# A nanobody against peptidase M15, mutation by mutation

Target, bacterial peptidase M15 (possibly a single domain): MLESDFWEFIEYFKQQEFDCKCGCNTNNISEKLVRQLNNARFISGYSFKINSACRCENHNVSVGGSLDSSHKKGLAVDIAVVNSDMRYSILSTLIECGFSRIGIYKNFIHVDIDDDKPQDVIWYK

Starting nanobody: EVQLVESGGRLVRTGGSLRLSCAASGYTFSNYIYGWFRQAPGKEREVVAAIYSLRDRPWYADSVKGRFTISRDNAKNTVYLQMNSLKPEDTAVYYCARLKNLGGGIFDVSGYEYWGQGTQVTVSS

Computed backbone of the complex, before any changes:
């Protein structure tokens, strides 16, 4: 869990937005990920709704997550996307801010900073 | 060589106005985030405003919101800080800085790589 003074440097997100959605208090979110997201939010001008971030083991299983999910490591977020303009702006900004792993889904963009996985990739589902 | 040079700092009365300039040289100005920081005697350097130069995305600290305006002129490679309704608490050396990269901490001194030498602003009672 990141210290309270770290969050004073984060304008656009609160710590609770990254909590596991099951209510278990798991929040192992990466400092680097939060900083990169904060910059992406600033540049894009869109509010980022965090659909999913940290996941405990039980929650990851319940949502059908992979065994090696980056969400369990605190290295991933899913950002809600509701139209093509928003998708373009958020995607281009994530690339500008140094994200090299991006998944495009119908209603959200997945982004992660998991160095154990292939880099410079964009996938779709 | 990347250089940032502040100018415009001077003595002004409470309630007065002042415009600071930050001239950038040694590189292409666009696609960077610039910050204005200030440091009062005996205090830590703090961010007061930031801007993304490509898309005119400004940010302001709560202490200056509504009174200060950050802007840029890409043709002149210059960032400005218009300071209105000045208070004695605004007395400080003001610094212009450029963020190291778009993945760094926008609101943290440690995210900035290039700094000007500073310009003194003094607000008298």
């Amino acid at each position: 869990m990141l210290e309270s003074d770290f969050w004073e440097f984060i304008e656009y997100f609160k710590q609770q937005e990254f909590d596991c959605k099951c209510g278990c208090n798991t929040n192992n979110i990466s400092e680097k990920l939060v900083r990169q997201l904060n910059n992406a939010r600033f540049i894009s001008g869109y509010s980022f709704k965090i659909n999913s971030a940290c996941r405990c083991e039980n929650h990851n299983v319940s949502v059908g997550g992979s065994l090696d999910s980056s969400h369990k490591k605190g290295l991933a977020v899913d950002i809600a996307v509701v139209n093509s303009d928003m998708r373009y702006s958020i995607l281009s900004t994530l690339i500008e801010c140094g994200f090299s792993r991006i998944g495009i889904y119908k209603n959200f963009i997945h982004v992660d900073i998991d160095d154990d996985k292939p880099q410079d990739v964009i996938w779709y589902k | 060589e990347v250089q940032l040079v502040e100018s415009g700092g001077r003595l002004v009365r409470t309630g007065g106005s002042l415009r600071l300039s930050c001239a950038a040289s040694g590189y292409t100005f666009s696609n960077y985030i610039y910050g204005w920081f200030r440091q009062a005697p005996g205090k830590e350097r703090e961010v007061v405003a930031a801007i993304y130069s490509l898309r005119d995305r400004p940010w302001y600290a709560d202490s200056v919101k509504g009174r200060f305006t950050i802007s840029r002129d890409n043709a002149k490679n210059t960032v400005y800080l218009q300071m209105n309704s000045l208070k004695p608490e605004d007395t400080a050396v003001y610094y212009c800085a450029r963020l190291k990269n778009l993945g760094g901490g926008i609101f943290d001194v440690s995210g900035y790589e290039y700094w000007g030498q500073g310009t003194q602003v003094t607000v008298s009672s």

The site centers on the target's helical residues Asn39, Phe42 and Ile43, flanked by Phe9, Glu11 and Tyr12 on one side and Glu96 and Cys97 on the other. The binder meets it mainly through CDR2 and CDR3, with Ile33 contributing from CDR1. Numbering is sequential along each chain and follows no antibody scheme.

All structures and binding effects here are computed predictions, and none has been measured in a laboratory. Each mutant is made from the current lead, the best binder so far.

## CDR2 and CDR3 across the site

What does R55H/R57L/F107M do to the starting design?

Result: The mutant ranks lower and is set aside. In the starting binder, Arg55 forms a salt bridge with target Glu96, Arg57 hydrogen-bonds to the backbone of target Ile43 and Ser44, and Phe107 rests against target Phe9, Glu11 and Tyr12. Histidine is shorter than arginine and mostly neutral, and a leucine side chain cannot hydrogen-bond. The mutant cannot be placed reliably, however, so its contacts are unknown.

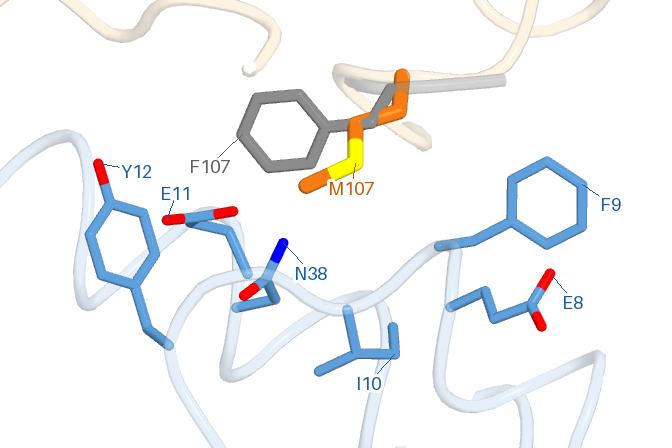
F107M near target Phe9, Glu11 and Tyr12, with the old side chain gray, the new one orange and target residues blue. Dashes in these pictures mark polar contacts in a single prediction; the text goes by what most predictions agree on, which may be fewer bonds.

How does L102P/F107R/D108N, all in CDR3, fare?

Result: Predicted affinity is lower, so the starting design stays. Binder Leu102 makes a backbone hydrogen bond to target Asn39, while binder Phe107 and Asp108 both touch target Phe9. Proline removes a backbone NH, and arginine brings charge to a partly aromatic patch. Either could hurt, but no dependable model of the complex emerges.

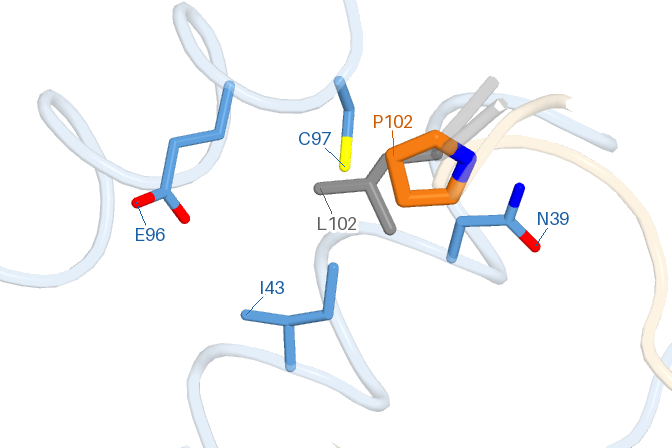
L102P, with the mutant overlaid on the earlier design's pose, near target Asn39, Ile43, Glu96 and Cys97.

What comes of P58T/D108S?

Result: The calculation favors it, and it becomes the current lead. Binder residue 58 only grazes target Phe42 before and after, and Ser108 lies against target Phe9 as Asp108 did. Elsewhere, binder Tyr52 gains a hydrogen bond to target Glu96. Freeing the CDR2 backbone or removing a charge beside an aromatic ring may help, though their effects cannot be separated.

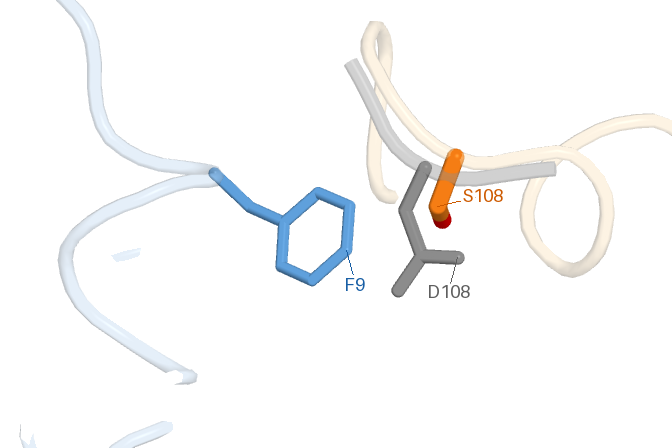
D108S beside target Phe9.

## CDR3 near target Arg35 and Gln36

What happens with G103R alone?

Result: It ranks higher and is carried forward. Binder Gly103 only skims target Arg35, Gln36, Asn39 and Cys97, whereas Arg103 settles against target Gln36 and Gly98. No salt bridge appears, so the gain probably comes from a long side chain covering surface that glycine leaves open.

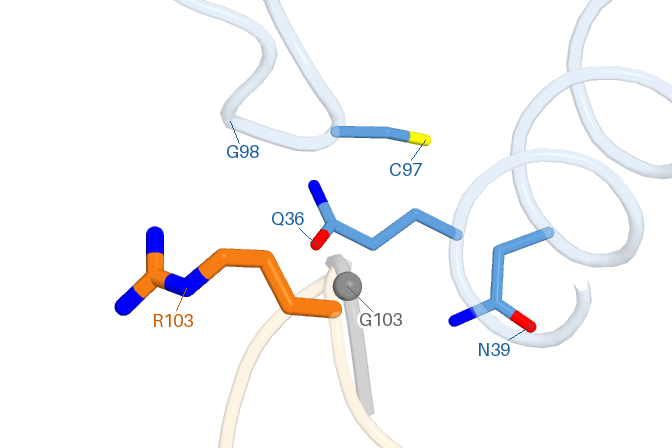
G103R among target Gln36, Asn39, Cys97 and Gly98.

Where does I33L/Y52I/G105Y rank?

Result: It is about level with the current lead and is not kept. Binder Tyr105 reaches target Phe6, Phe9 and Arg35 and hydrogen-bonds to Glu31, where glycine hardly met Arg35. Leu33 still touches target Phe42, and Ile52 retains target Ile43 but loses the hydrogen bond to Glu96. Gains and losses may cancel.

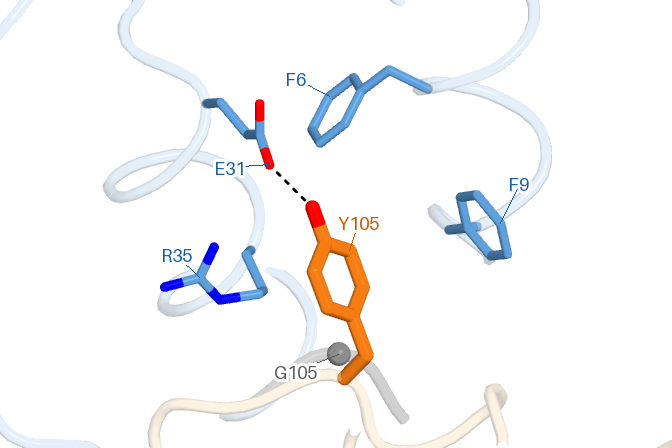
G105Y with target Phe6, Phe9, Glu31 and Arg35.

What is the effect of F29S/G105P/V109P?

Result: Predicted affinity is higher, making this the current lead. Binder Pro105 now sits against target Arg35, while positions 29 and 109 have no lasting target contact before or after. Binder Arg55 adds a hydrogen bond to target Ser92 and contacts with Ile43 and Thr93, although binder Phe107 leaves target Phe9. The prolines may stiffen CDR3 in a suitable shape, but no mutation is tested alone.

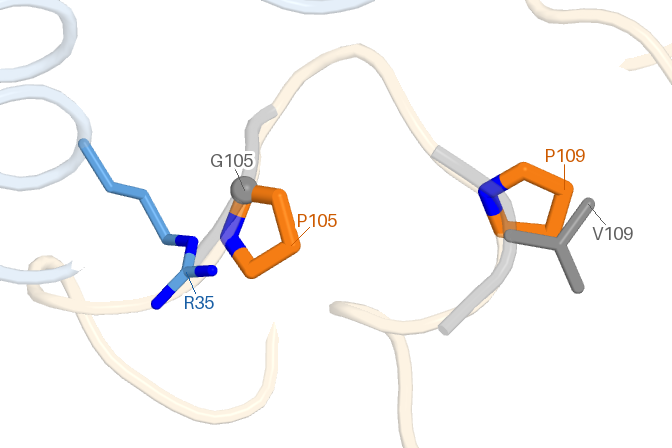
G105P and V109P, shown with target Arg35.

## The contact loops and their periphery

How does the calculation treat L54F/L102D/F107L?

Result: It is strongly disfavored and dropped. In the current lead, Leu54 brushes target Glu96, Leu102 lies against target Glu96 and Cys97, and Phe107 covers target Glu11 and Tyr12. Asp102 could be repelled by that nearby Glu96, and Leu107 lacks a flat ring. Both explanations are tentative because the mutant's placement is uncertain.

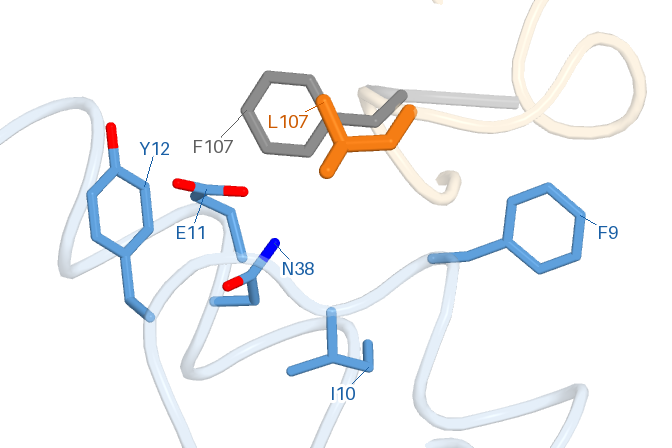
F107L near target Phe9, Glu11, Tyr12 and Asn38.

What does Y32D/K100T/N101D do?

Result: The ranking hardly moves, and the current lead stays. None of these binder positions holds a steady target contact in either form, which may explain why a marked shift toward negative charge is tolerated.

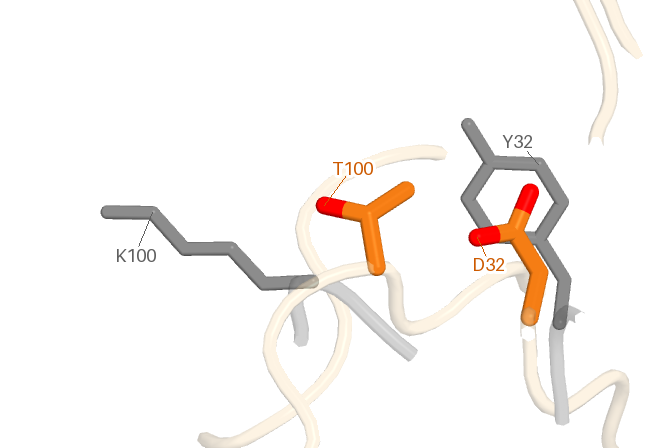
Y32D and K100T, with no target residue close enough to draw.

And Y32D by itself?

Result: Predicted affinity is essentially unchanged, and the mutation is not adopted. Neither tyrosine nor aspartate here engages the target. Neighboring binder Ile33 loses its contact with target Phe42 at no evident cost.

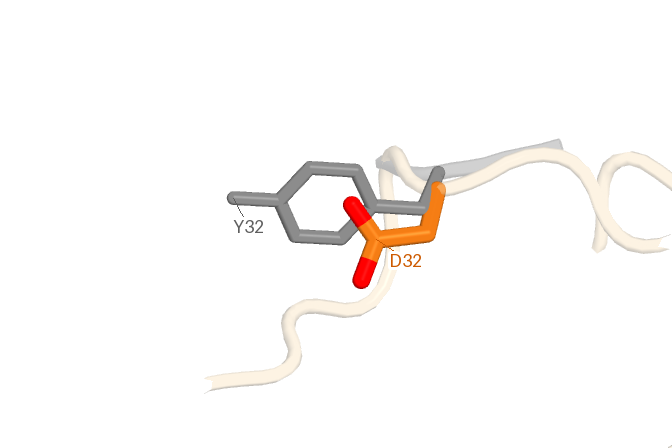
Y32D, with no target residue near enough to show.

## From target Glu11 across to Glu96

What follows from G104A/F107S?

Result: The mutant ranks far lower and is discarded. Binder Ala104 preserves the backbone hydrogen bond to target Asn39. Ser107 trades the ring's packing against target Glu11 and Tyr12 for hydrogen bonds to Glu11 and the Phe9 backbone. These polar contacts seem a poor substitute for aromatic surface, though alanine may share the blame.

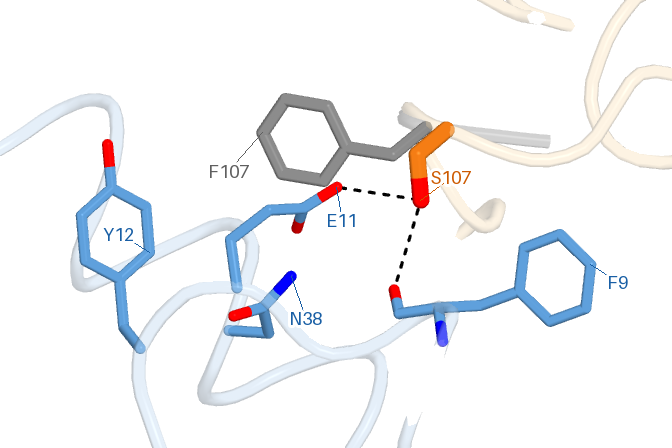
F107S with target Phe9, Glu11, Tyr12 and Asn38.

How does N31R/R55G/G104K compare?

Result: Predicted affinity is far lower, so the current lead holds. Binder Gly55 gives up the salt bridge to target Glu96, the hydrogen bond to Ser92 and the packing against Ile43 and Thr93. Binder Arg31 forms its own salt bridge to target Glu96, and Lys104 keeps the backbone bond to target Asn39. Losing Arg55 is the likeliest cause, suggesting that a charge supplied from elsewhere cannot replace its fit.

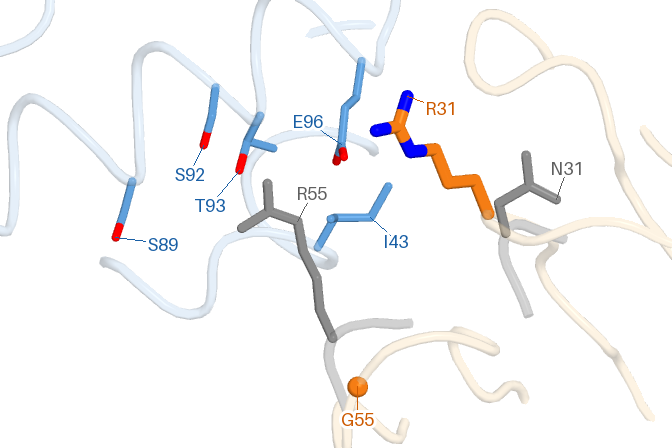
R55G and N31R with target Ile43, Ser89, Ser92, Thr93 and Glu96.

What about A50W/R55H/F107Y?

Result: The calculation strongly disfavors it, and it is not kept. Binder Ala50 lies just within reach of target Phe42, so tryptophan might crowd that spot. His55 would probably struggle to reproduce arginine's salt bridge to target Glu96, and Tyr107 adds a hydroxyl to a contact ring. Without a trustworthy bound structure, the cause stays open.

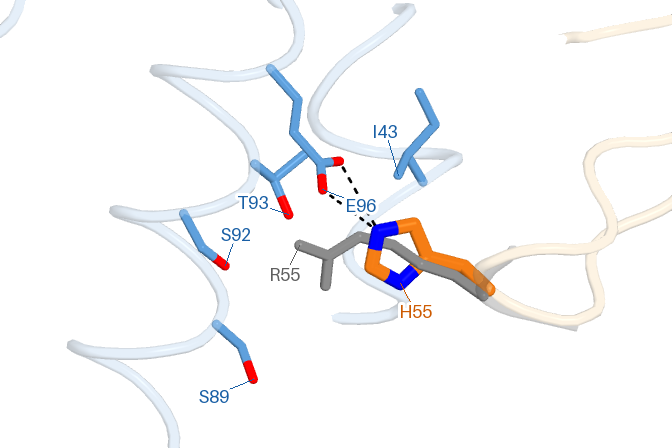
R55H near target Ile43, Ser89, Ser92, Thr93 and Glu96.

What does R57V do on its own?

Result: It ranks lower, and arginine stays. Binder Val57 still touches target Phe42 and Ile43 but loses Gly45 and the hydrogen bond to the Ser44 backbone. Binder Arg103 also slips off target Gln36. Position 57 appears to need reach and a hydrogen-bond donor as well as nonpolar contact.

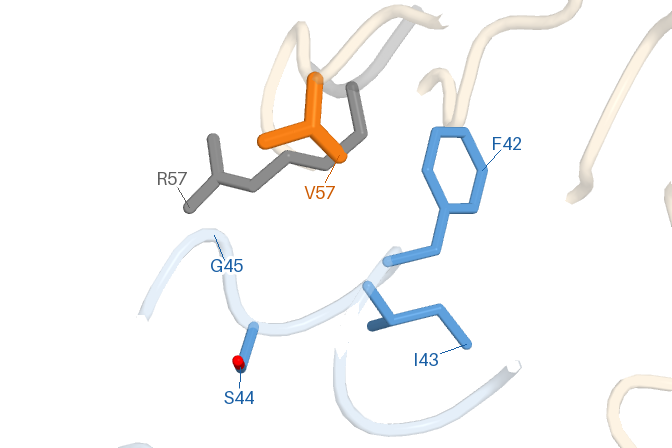
R57V beside target Phe42, Ile43, Ser44 and Gly45.

## CDR1 and the neighboring loops

How does I33V/G104K/P109A turn out?

Result: It ranks about the same and is not carried forward. Binder Val33 falls short of target Phe42, Lys104 retains the backbone bond to target Asn39, and residue 109 remains out of contact. Binder Ile106 gains a backbone bond to target Asn39 and Phe107 reaches target Phe42, while Pro105 and Ser108 lose target Arg35 and Phe9, respectively. Position 104 may accept a side chain because it interacts through its backbone.

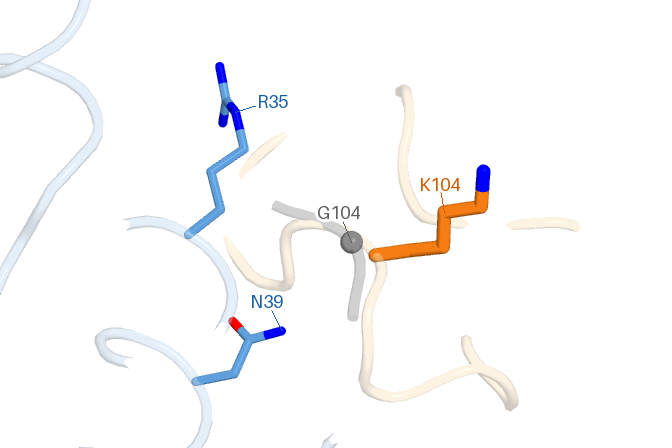
G104K near target Arg35 and Asn39.

What is the outcome of S30D/N31R?

Result: The calculation has no clear preference, so the current lead remains. Neither binder position engages the target steadily, before or after. Here Arg31 makes no salt bridge to target Glu96, perhaps because binder Arg55 already occupies that partner.

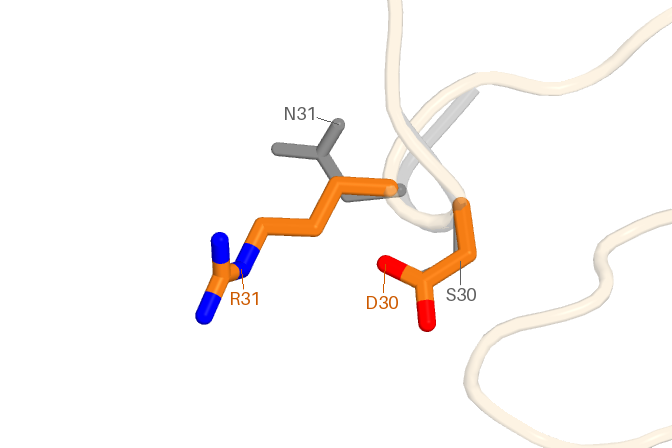
S30D and N31R, with no target residue within drawing range.

Where does L54I/F107Y land?

Result: Predicted affinity is far lower, and the mutant is dropped. Binder Ile54 loses leucine's faint contact with target Glu96, while Tyr107 keeps target Glu11 but loses Tyr12. The hydroxyl may displace the ring, or the branched isoleucine may disturb CDR2. These modest contact changes do not fully explain so large a fall.

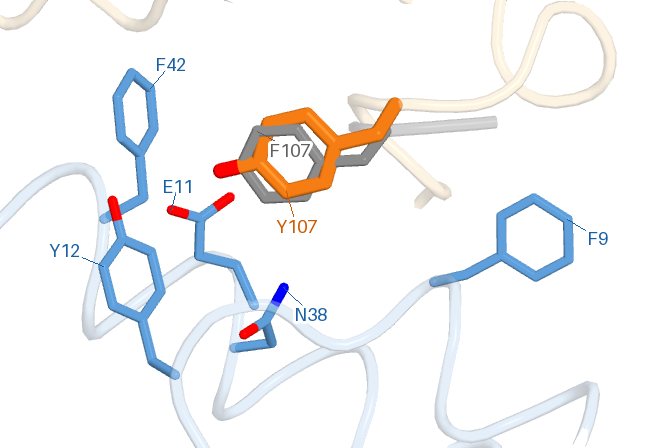
F107Y among target Phe9, Glu11, Tyr12, Asn38 and Phe42.

## The whole interface

The best design carries F29S/P58T/G103R/G105P/D108S/V109P. It ranks far higher than the start, and its interface is predicted with moderate confidence.

Its sequence: EVQLVESGGRLVRTGGSLRLSCAASGYTSSNYIYGWFRQAPGKEREVVAAIYSLRDRTWYADSVKGRFTISRDNAKNTVYLQMNSLKPEDTAVYYCARLKNLRGPIFSPSGYEYWGQGTQVTVSS

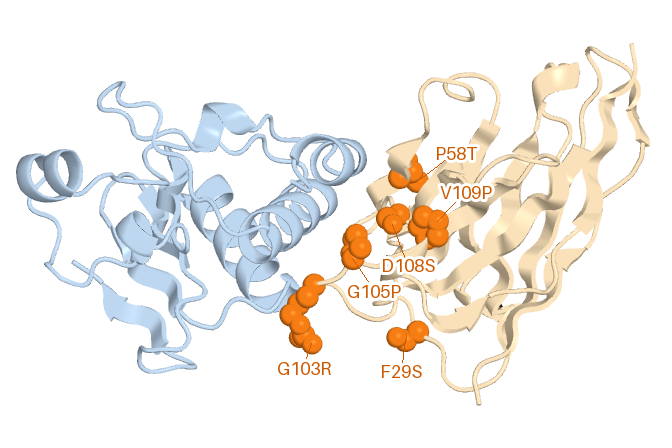
The final complex, with the target pale blue, the binder pale orange and side chains that differ from the start as orange spheres.

What does this target want from a binder?

In CDR2, the predictions favor long hydrogen-bond donors: Arg55 for target Glu96 and Ser92, and Arg57 for the target's Ser44 backbone. Binder Tyr52 and Trp59 combine aromatic packing with hydrogen bonds to target Glu96 and Glu11, respectively, although Trp59 is never varied.

In CDR3, they favor backbone hydrogen bonds from positions 102 and 104 to target Asn39, with nonpolar Leu102 and Ile106 alongside and Phe107 against target Glu11 and Tyr12. Arginine at 103, reaching target Gln36 and Gly98, is the only gain traced to a single mutation. Pro105 and Ser108 also touch the target, but are favored only as parts of combinations.

The predictions argue against shortening Arg57 and against replacing Arg55, Leu102 or Phe107. Every mutant altering one of the latter three ranks lower, even with tyrosine at 107, though each carries other mutations too. Binder positions 30 to 33, 100 and 101 tolerate the substitutions tried but show no predicted gain.